Client: The target is a C-type lectin domain of mouse macrophage mannose receptor 1: KTSMCFKLYAKGKHEKKTWFESRDFCKAIGGELASIKSKDEQQVIWRLITSSGSYHELFWLGLTYGSPSEGFTWSDGSPVSYENWAYGEPNNYQNVEYCGELKGDPGMSWNDINCEHLNNWICQ

The starting binder is a nanobody: QLQLVESGGGLVQAGGSMRLSCAASGSISGYAMGWHRQAPGKQRELVAAINNGTTYYDDSVKGRFTISRDNTKNTVYLQMNSLKVEDTAVYYCARLGYHGMGANYWGQGTQVTVSS

Where do they meet?

Consultant: The site centres on a helical stretch of the target containing D24, F25, K27, A28 and I29, followed by loop residues G30 and G31. Nearby lies a patch formed by target C5, F6, K7 and Q124. Numbering runs sequentially along each chain.

The binder's CDR2 covers the helix: A49 rests against A28, Y56 against F25, and T54 across D24, K27 and A28. Binder N51 touches target A28 and hydrogen-bonds to the backbone of K27. Binder A32 in CDR1 and L96 in CDR3 both meet target I29, while binder M101 reaches target C5. All structures and effects here come from a prediction model rather than measurement, so real binding may differ.

Client: What does the first step, T54→Y in CDR2, do?

Consultant: It is predicted to improve binding, and Y54 enters the baseline, the best design so far, on which each step is built. Tyrosine lies against target D24, K27 and A28, just as threonine does. Since the partners are the same, the gain may come from the broad ring covering more of the helix, including the nonpolar stem of the lysine.

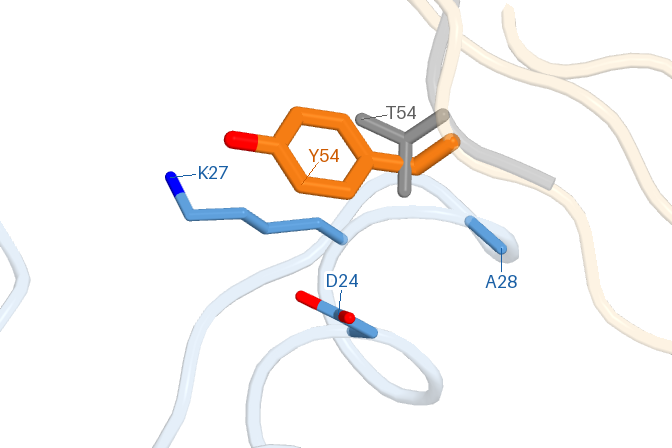
T54→Y beside target D24, K27 and A28, with the old side chain gray, the new one orange and target residues blue. Each close-up shows one of several predicted models, with close polar atoms joined by dashes; a bond that most other predictions lack is treated as absent in the text.

Client: And A32→G in CDR1?

Consultant: Predicted binding is much weaker, so A32 stays. Alanine's methyl group sits against target I29, whereas the glycine variant has no reliable placement on the target. Removing the methyl probably costs a close hydrophobic contact and may also loosen CDR1.

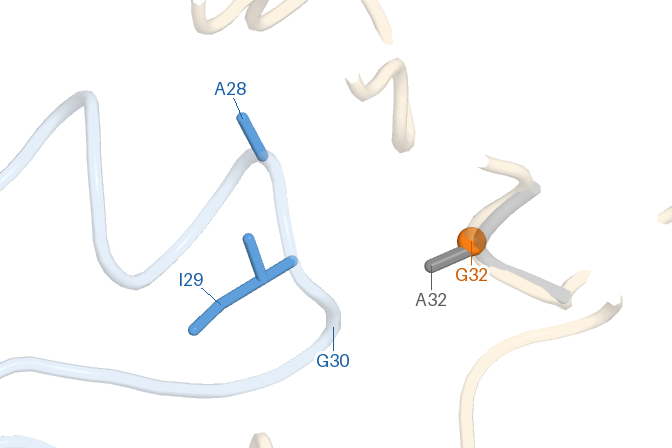
A32→G with target A28, I29 and G30.

Client: What about A49→V in CDR2?

Consultant: Predicted affinity decreases sharply, and the baseline keeps A49. That alanine meets target A28, one small side chain against another. With valine, the binding arrangement is too uncertain to read contacts from, but a plausible explanation is that its branched side chain needs more room than the helix leaves.

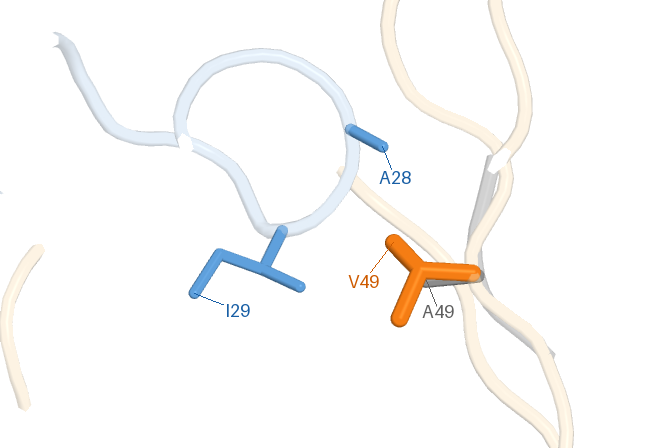
A49→V laid onto the baseline pose, near target A28 and I29.

Client: How does L96→M in CDR3 fare?

Consultant: Predicted binding is essentially unchanged, and L96 remains. Both side chains lean on target I29. They are hydrophobic and similar in volume, so this contact seems to accept either a branched or a straight chain of about that size.

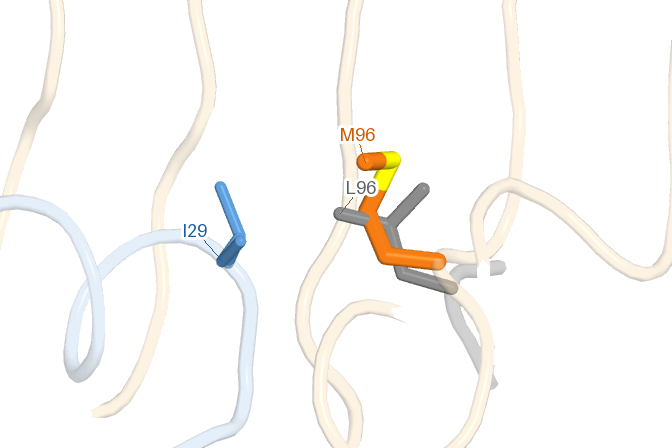
L96→M next to target I29.

Client: What happens with A49→Y?

Consultant: This mutation is predicted to impair binding severely and is dropped. Where alanine fits against target A28, tyrosine yields no dependable model of the complex. Taken with valine, that suggests position 49 lies too close to the helix for a larger side chain, aliphatic or aromatic.

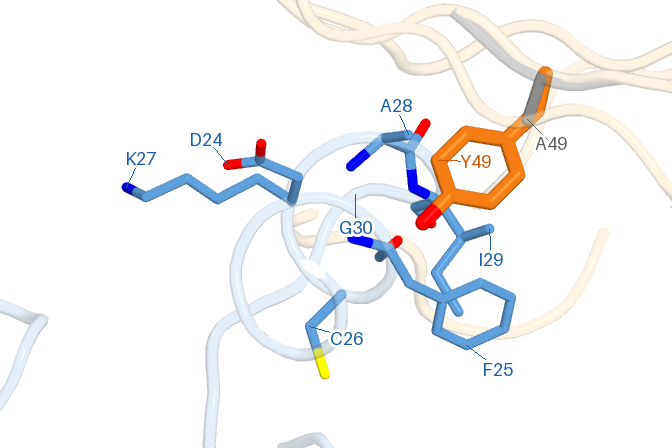
A49→Y laid onto the baseline pose, alongside target D24 through G30.

Client: And G100→Y in CDR3?

Consultant: Predicted binding is reduced, so G100 stays. Glycine only brushes target I29, and tyrosine instead makes glancing contact with target C5, K7 and Q124. The ring finds no firm seat, and it may cost the loop a backbone shape that glycine adopts easily.

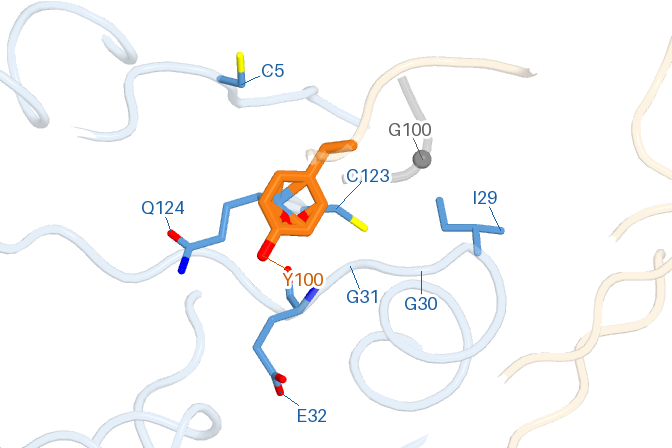
G100→Y among target residues including C5, I29 and Q124.

Client: What does H99→F do, one position earlier?

Consultant: It leaves predicted affinity about level, and the baseline retains H99. Histidine lies against target Q124 and hydrogen-bonds to its backbone. Phenylalanine's side chain cannot form that bond and settles against target C5 instead. The new nonpolar contact may roughly repay what is lost.

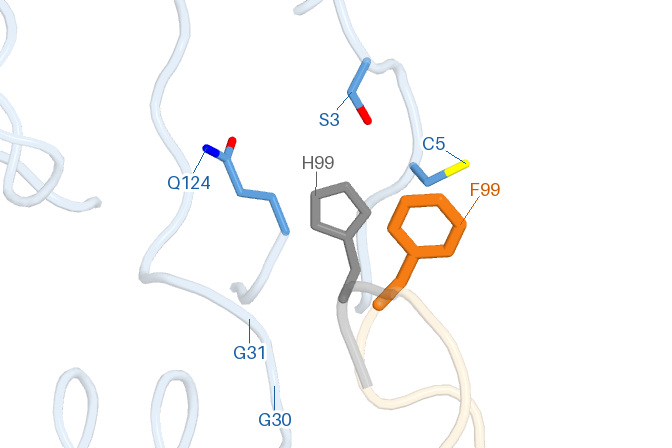
H99→F with target residues including C5 and Q124.

Client: How about L96→W?

Consultant: Predicted binding is weaker, so leucine is kept. Tryptophan still meets target I29, but contacts shift elsewhere: binder L46 gains target F25, and binder M101 gains target Q124 as binder H99 stops resting against it. Given that methionine is tolerated, the bulky ring probably nudges the interface into a less favorable fit, despite the added contacts.

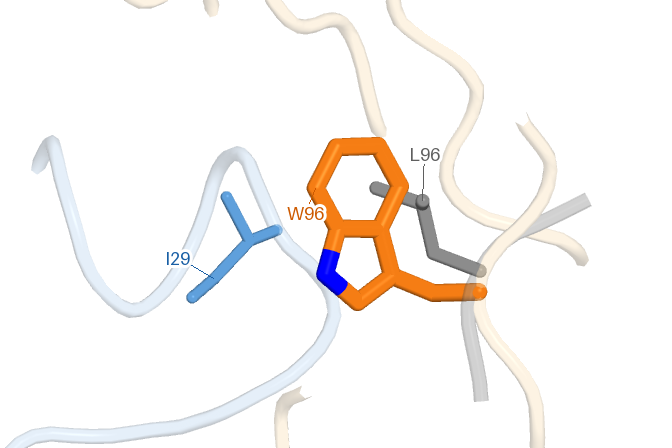
L96→W beside target I29.

Client: What comes of A32→M?

Consultant: Predicted affinity decreases greatly, and A32 is retained. Alanine's contact with target I29 gives way to a complex that cannot be modelled with confidence. Methionine is chemically suited to an isoleucine partner, so size is the likelier problem. Glycine appears to offer too little here, and methionine too much.

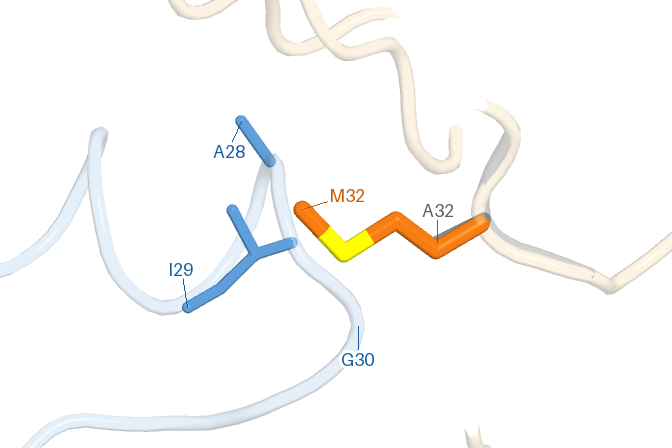
A32→M laid onto the baseline pose, near target A28, I29 and G30.

Client: This step pairs D58→R in CDR2 with H99→G in CDR3. What is the result?

Consultant: Predicted binding is stronger, and both mutations join the baseline. Position 58 has no consistent contact with the target as either aspartate or arginine. At 99, histidine's contacts with target Q124 are replaced by a hydrogen bond between the glycine backbone and the backbone of target I29.

Glycine may let CDR3 approach the end of the helix closely enough to form that bond. However, the charge reversal at 58 could matter indirectly, and neither mutation appears alone, so the credit belongs to the pair.

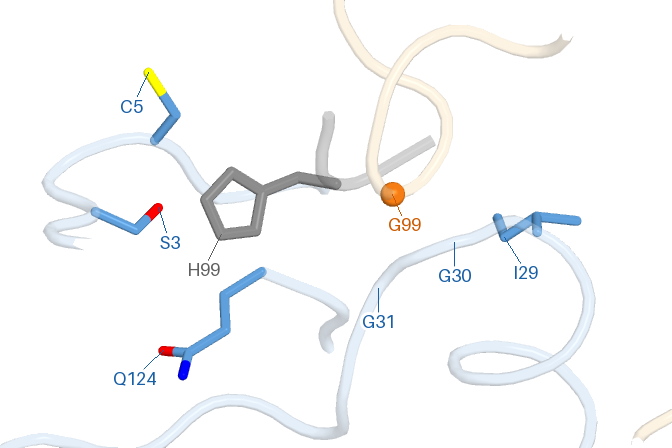
H99→G with target residues including I29, G30 and Q124.

Client: What about N51→Y in CDR2?

Consultant: Predicted binding is greatly reduced, so N51 stays. Asparagine hydrogen-bonds to the backbone of target K27 while touching A28, and the tyrosine variant has no convincing docked position. A long aromatic side chain probably cannot reproduce the short amide's bonding geometry, even though tyrosine suits nearby binder position 54.

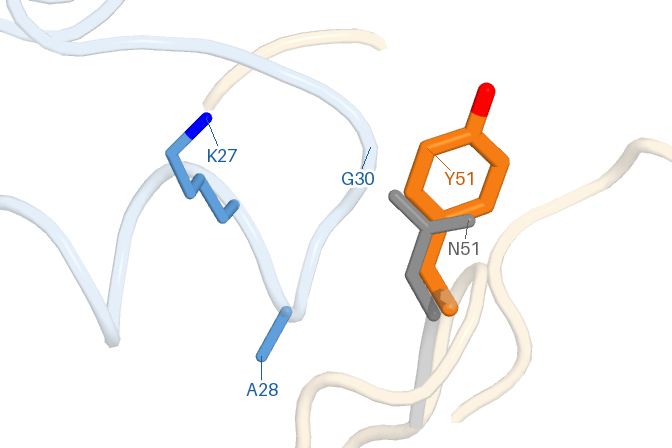
N51→Y near target K27, A28 and G30.

Client: And M101→P in CDR3?

Consultant: It is predicted to impair binding heavily, and M101 is kept. In the current baseline, methionine stretches across target C5, F6, K7 and Q124. With proline, the nanobody's placement becomes uncertain. Its short ring probably cannot span that patch, and it also restricts the backbone.

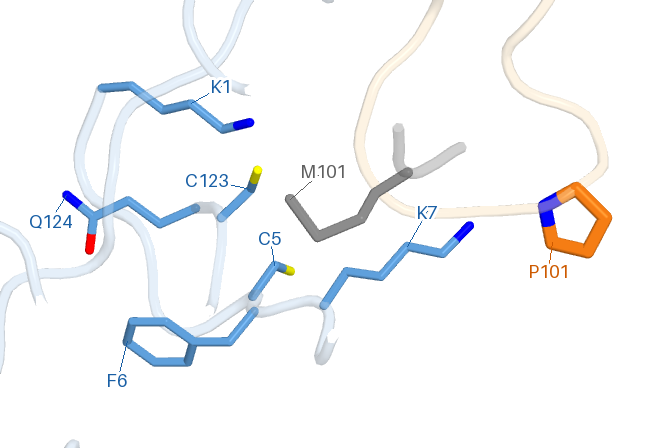
M101→P laid onto the baseline pose, with target residues including C5, F6, K7 and Q124.

Client: What does Y98→P do in the same loop?

Consultant: Predicted affinity increases, and P98 is carried forward. Tyrosine rests on target G30, while proline only grazes target I29, G30 and G31. These lighter contacts do not explain the gain. One possibility is that proline holds CDR3 in a shape that presents its neighbours well.

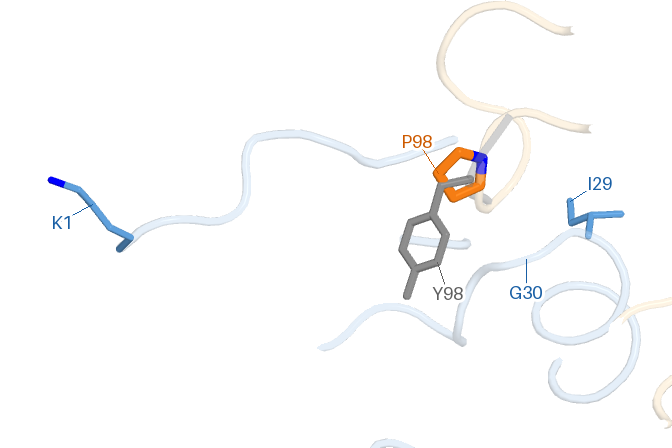
Y98→P near target K1, I29 and G30.

Client: How do P98→N and G100→A fare together?

Consultant: Predicted binding is weaker, so the baseline keeps P98 and G100. Asparagine skims the same target residues as proline, plus C5 and Q124. Alanine sits against target C5 and F6, where glycine has only faint contact with target K7, Y9 and I29.

Meanwhile, binder G99 loses its backbone hydrogen bond to target I29, and binder M101 loses target C5 and F6. The loop seems to rearrange, with alanine taking over part of methionine's patch, though neither mutation can be blamed alone.

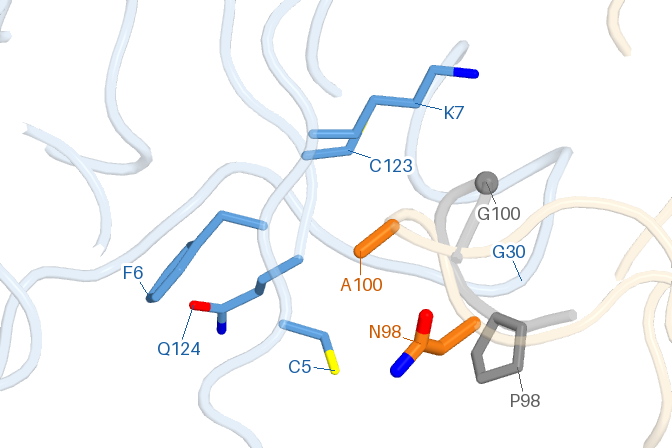
P98→N and G100→A, with the old binder laid onto the new pose, near target residues including C5, F6 and G30.

Client: What happens with M101→L?

Consultant: There is little change in predicted binding, and M101 remains. Leucine covers the same target residues, C5, F6, K7 and Q124. The patch appears to need a hydrophobic side chain with enough reach, with no special requirement for methionine's sulfur.

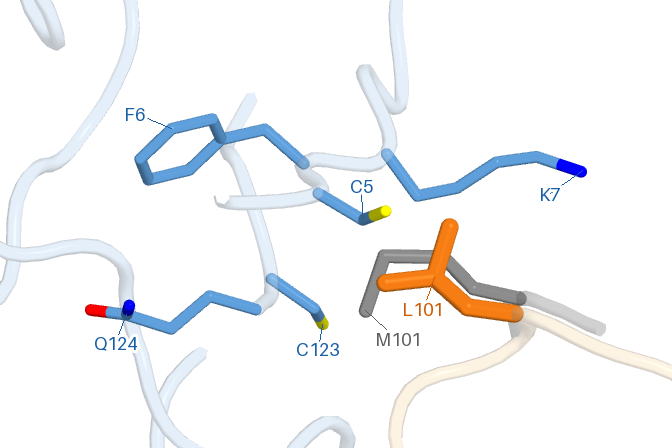
M101→L with target C5, F6, K7, C123 and Q124.

Client: And A32→G on the current baseline?

Consultant: Predicted binding is again far weaker, so alanine stays. Without the methyl group that meets target I29, no trustworthy bound arrangement emerges. The changes in CDR3 apparently do not make up for its removal.

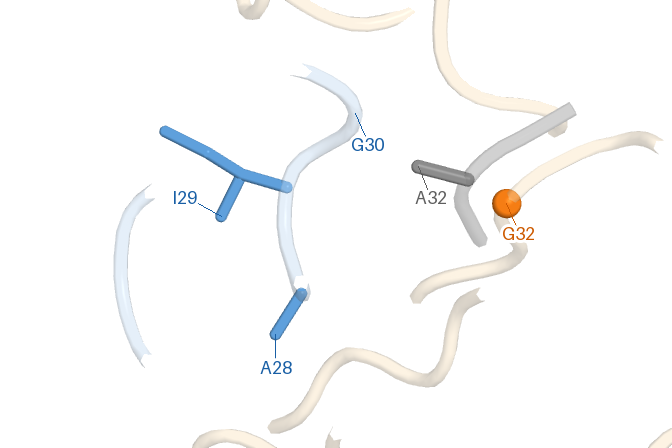
A32→G beside target A28, I29 and G30.

Client: Which design is best overall?

Consultant: It is the variant carrying T54→Y, D58→R, Y98→P and H99→G: QLQLVESGGGLVQAGGSMRLSCAASGSISGYAMGWHRQAPGKQRELVAAINNGYTYYRDSVKGRFTISRDNTKNTVYLQMNSLKVEDTAVYYCARLGPGGMGANYWGQGTQVTVSS

Its predicted binding is much stronger than that of the starting design, and the modelled interface is moderately confident.

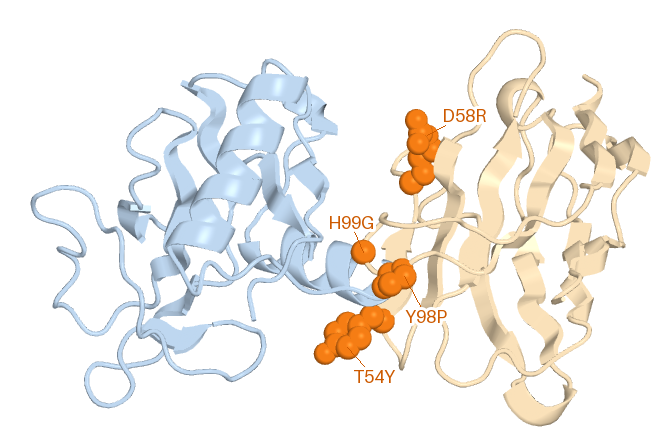
The whole final complex, with the target pale blue, the binder pale orange and side chains that differ from the start as orange spheres.

Client: So what does this target want from a binder?

Consultant: The predictions favor a close fit around target A28 and I29. That means alanine at binder positions 32 and 49, and a medium hydrophobic side chain, leucine or methionine, at 96. Along the helix, the favored design has N51 bonding to the backbone of target K27, Y54 covering target D24, K27 and A28, and Y56 against target F25, although no mutation probes Y56.

In CDR3, they favor proline at 98 followed by two glycines, with the G99 backbone bonded to target I29, then methionine or leucine at 101 across target C5, F6, K7 and Q124. The support for G99 comes only together with R58.

They disfavor enlarging binder A32 or A49, trimming A32 to glycine, placing tyrosine at 51 or 100, and using tryptophan at 96 or proline at 101. New contacts appear to be a poor trade when they displace the G99 hydrogen bond and part of M101's hold on the target.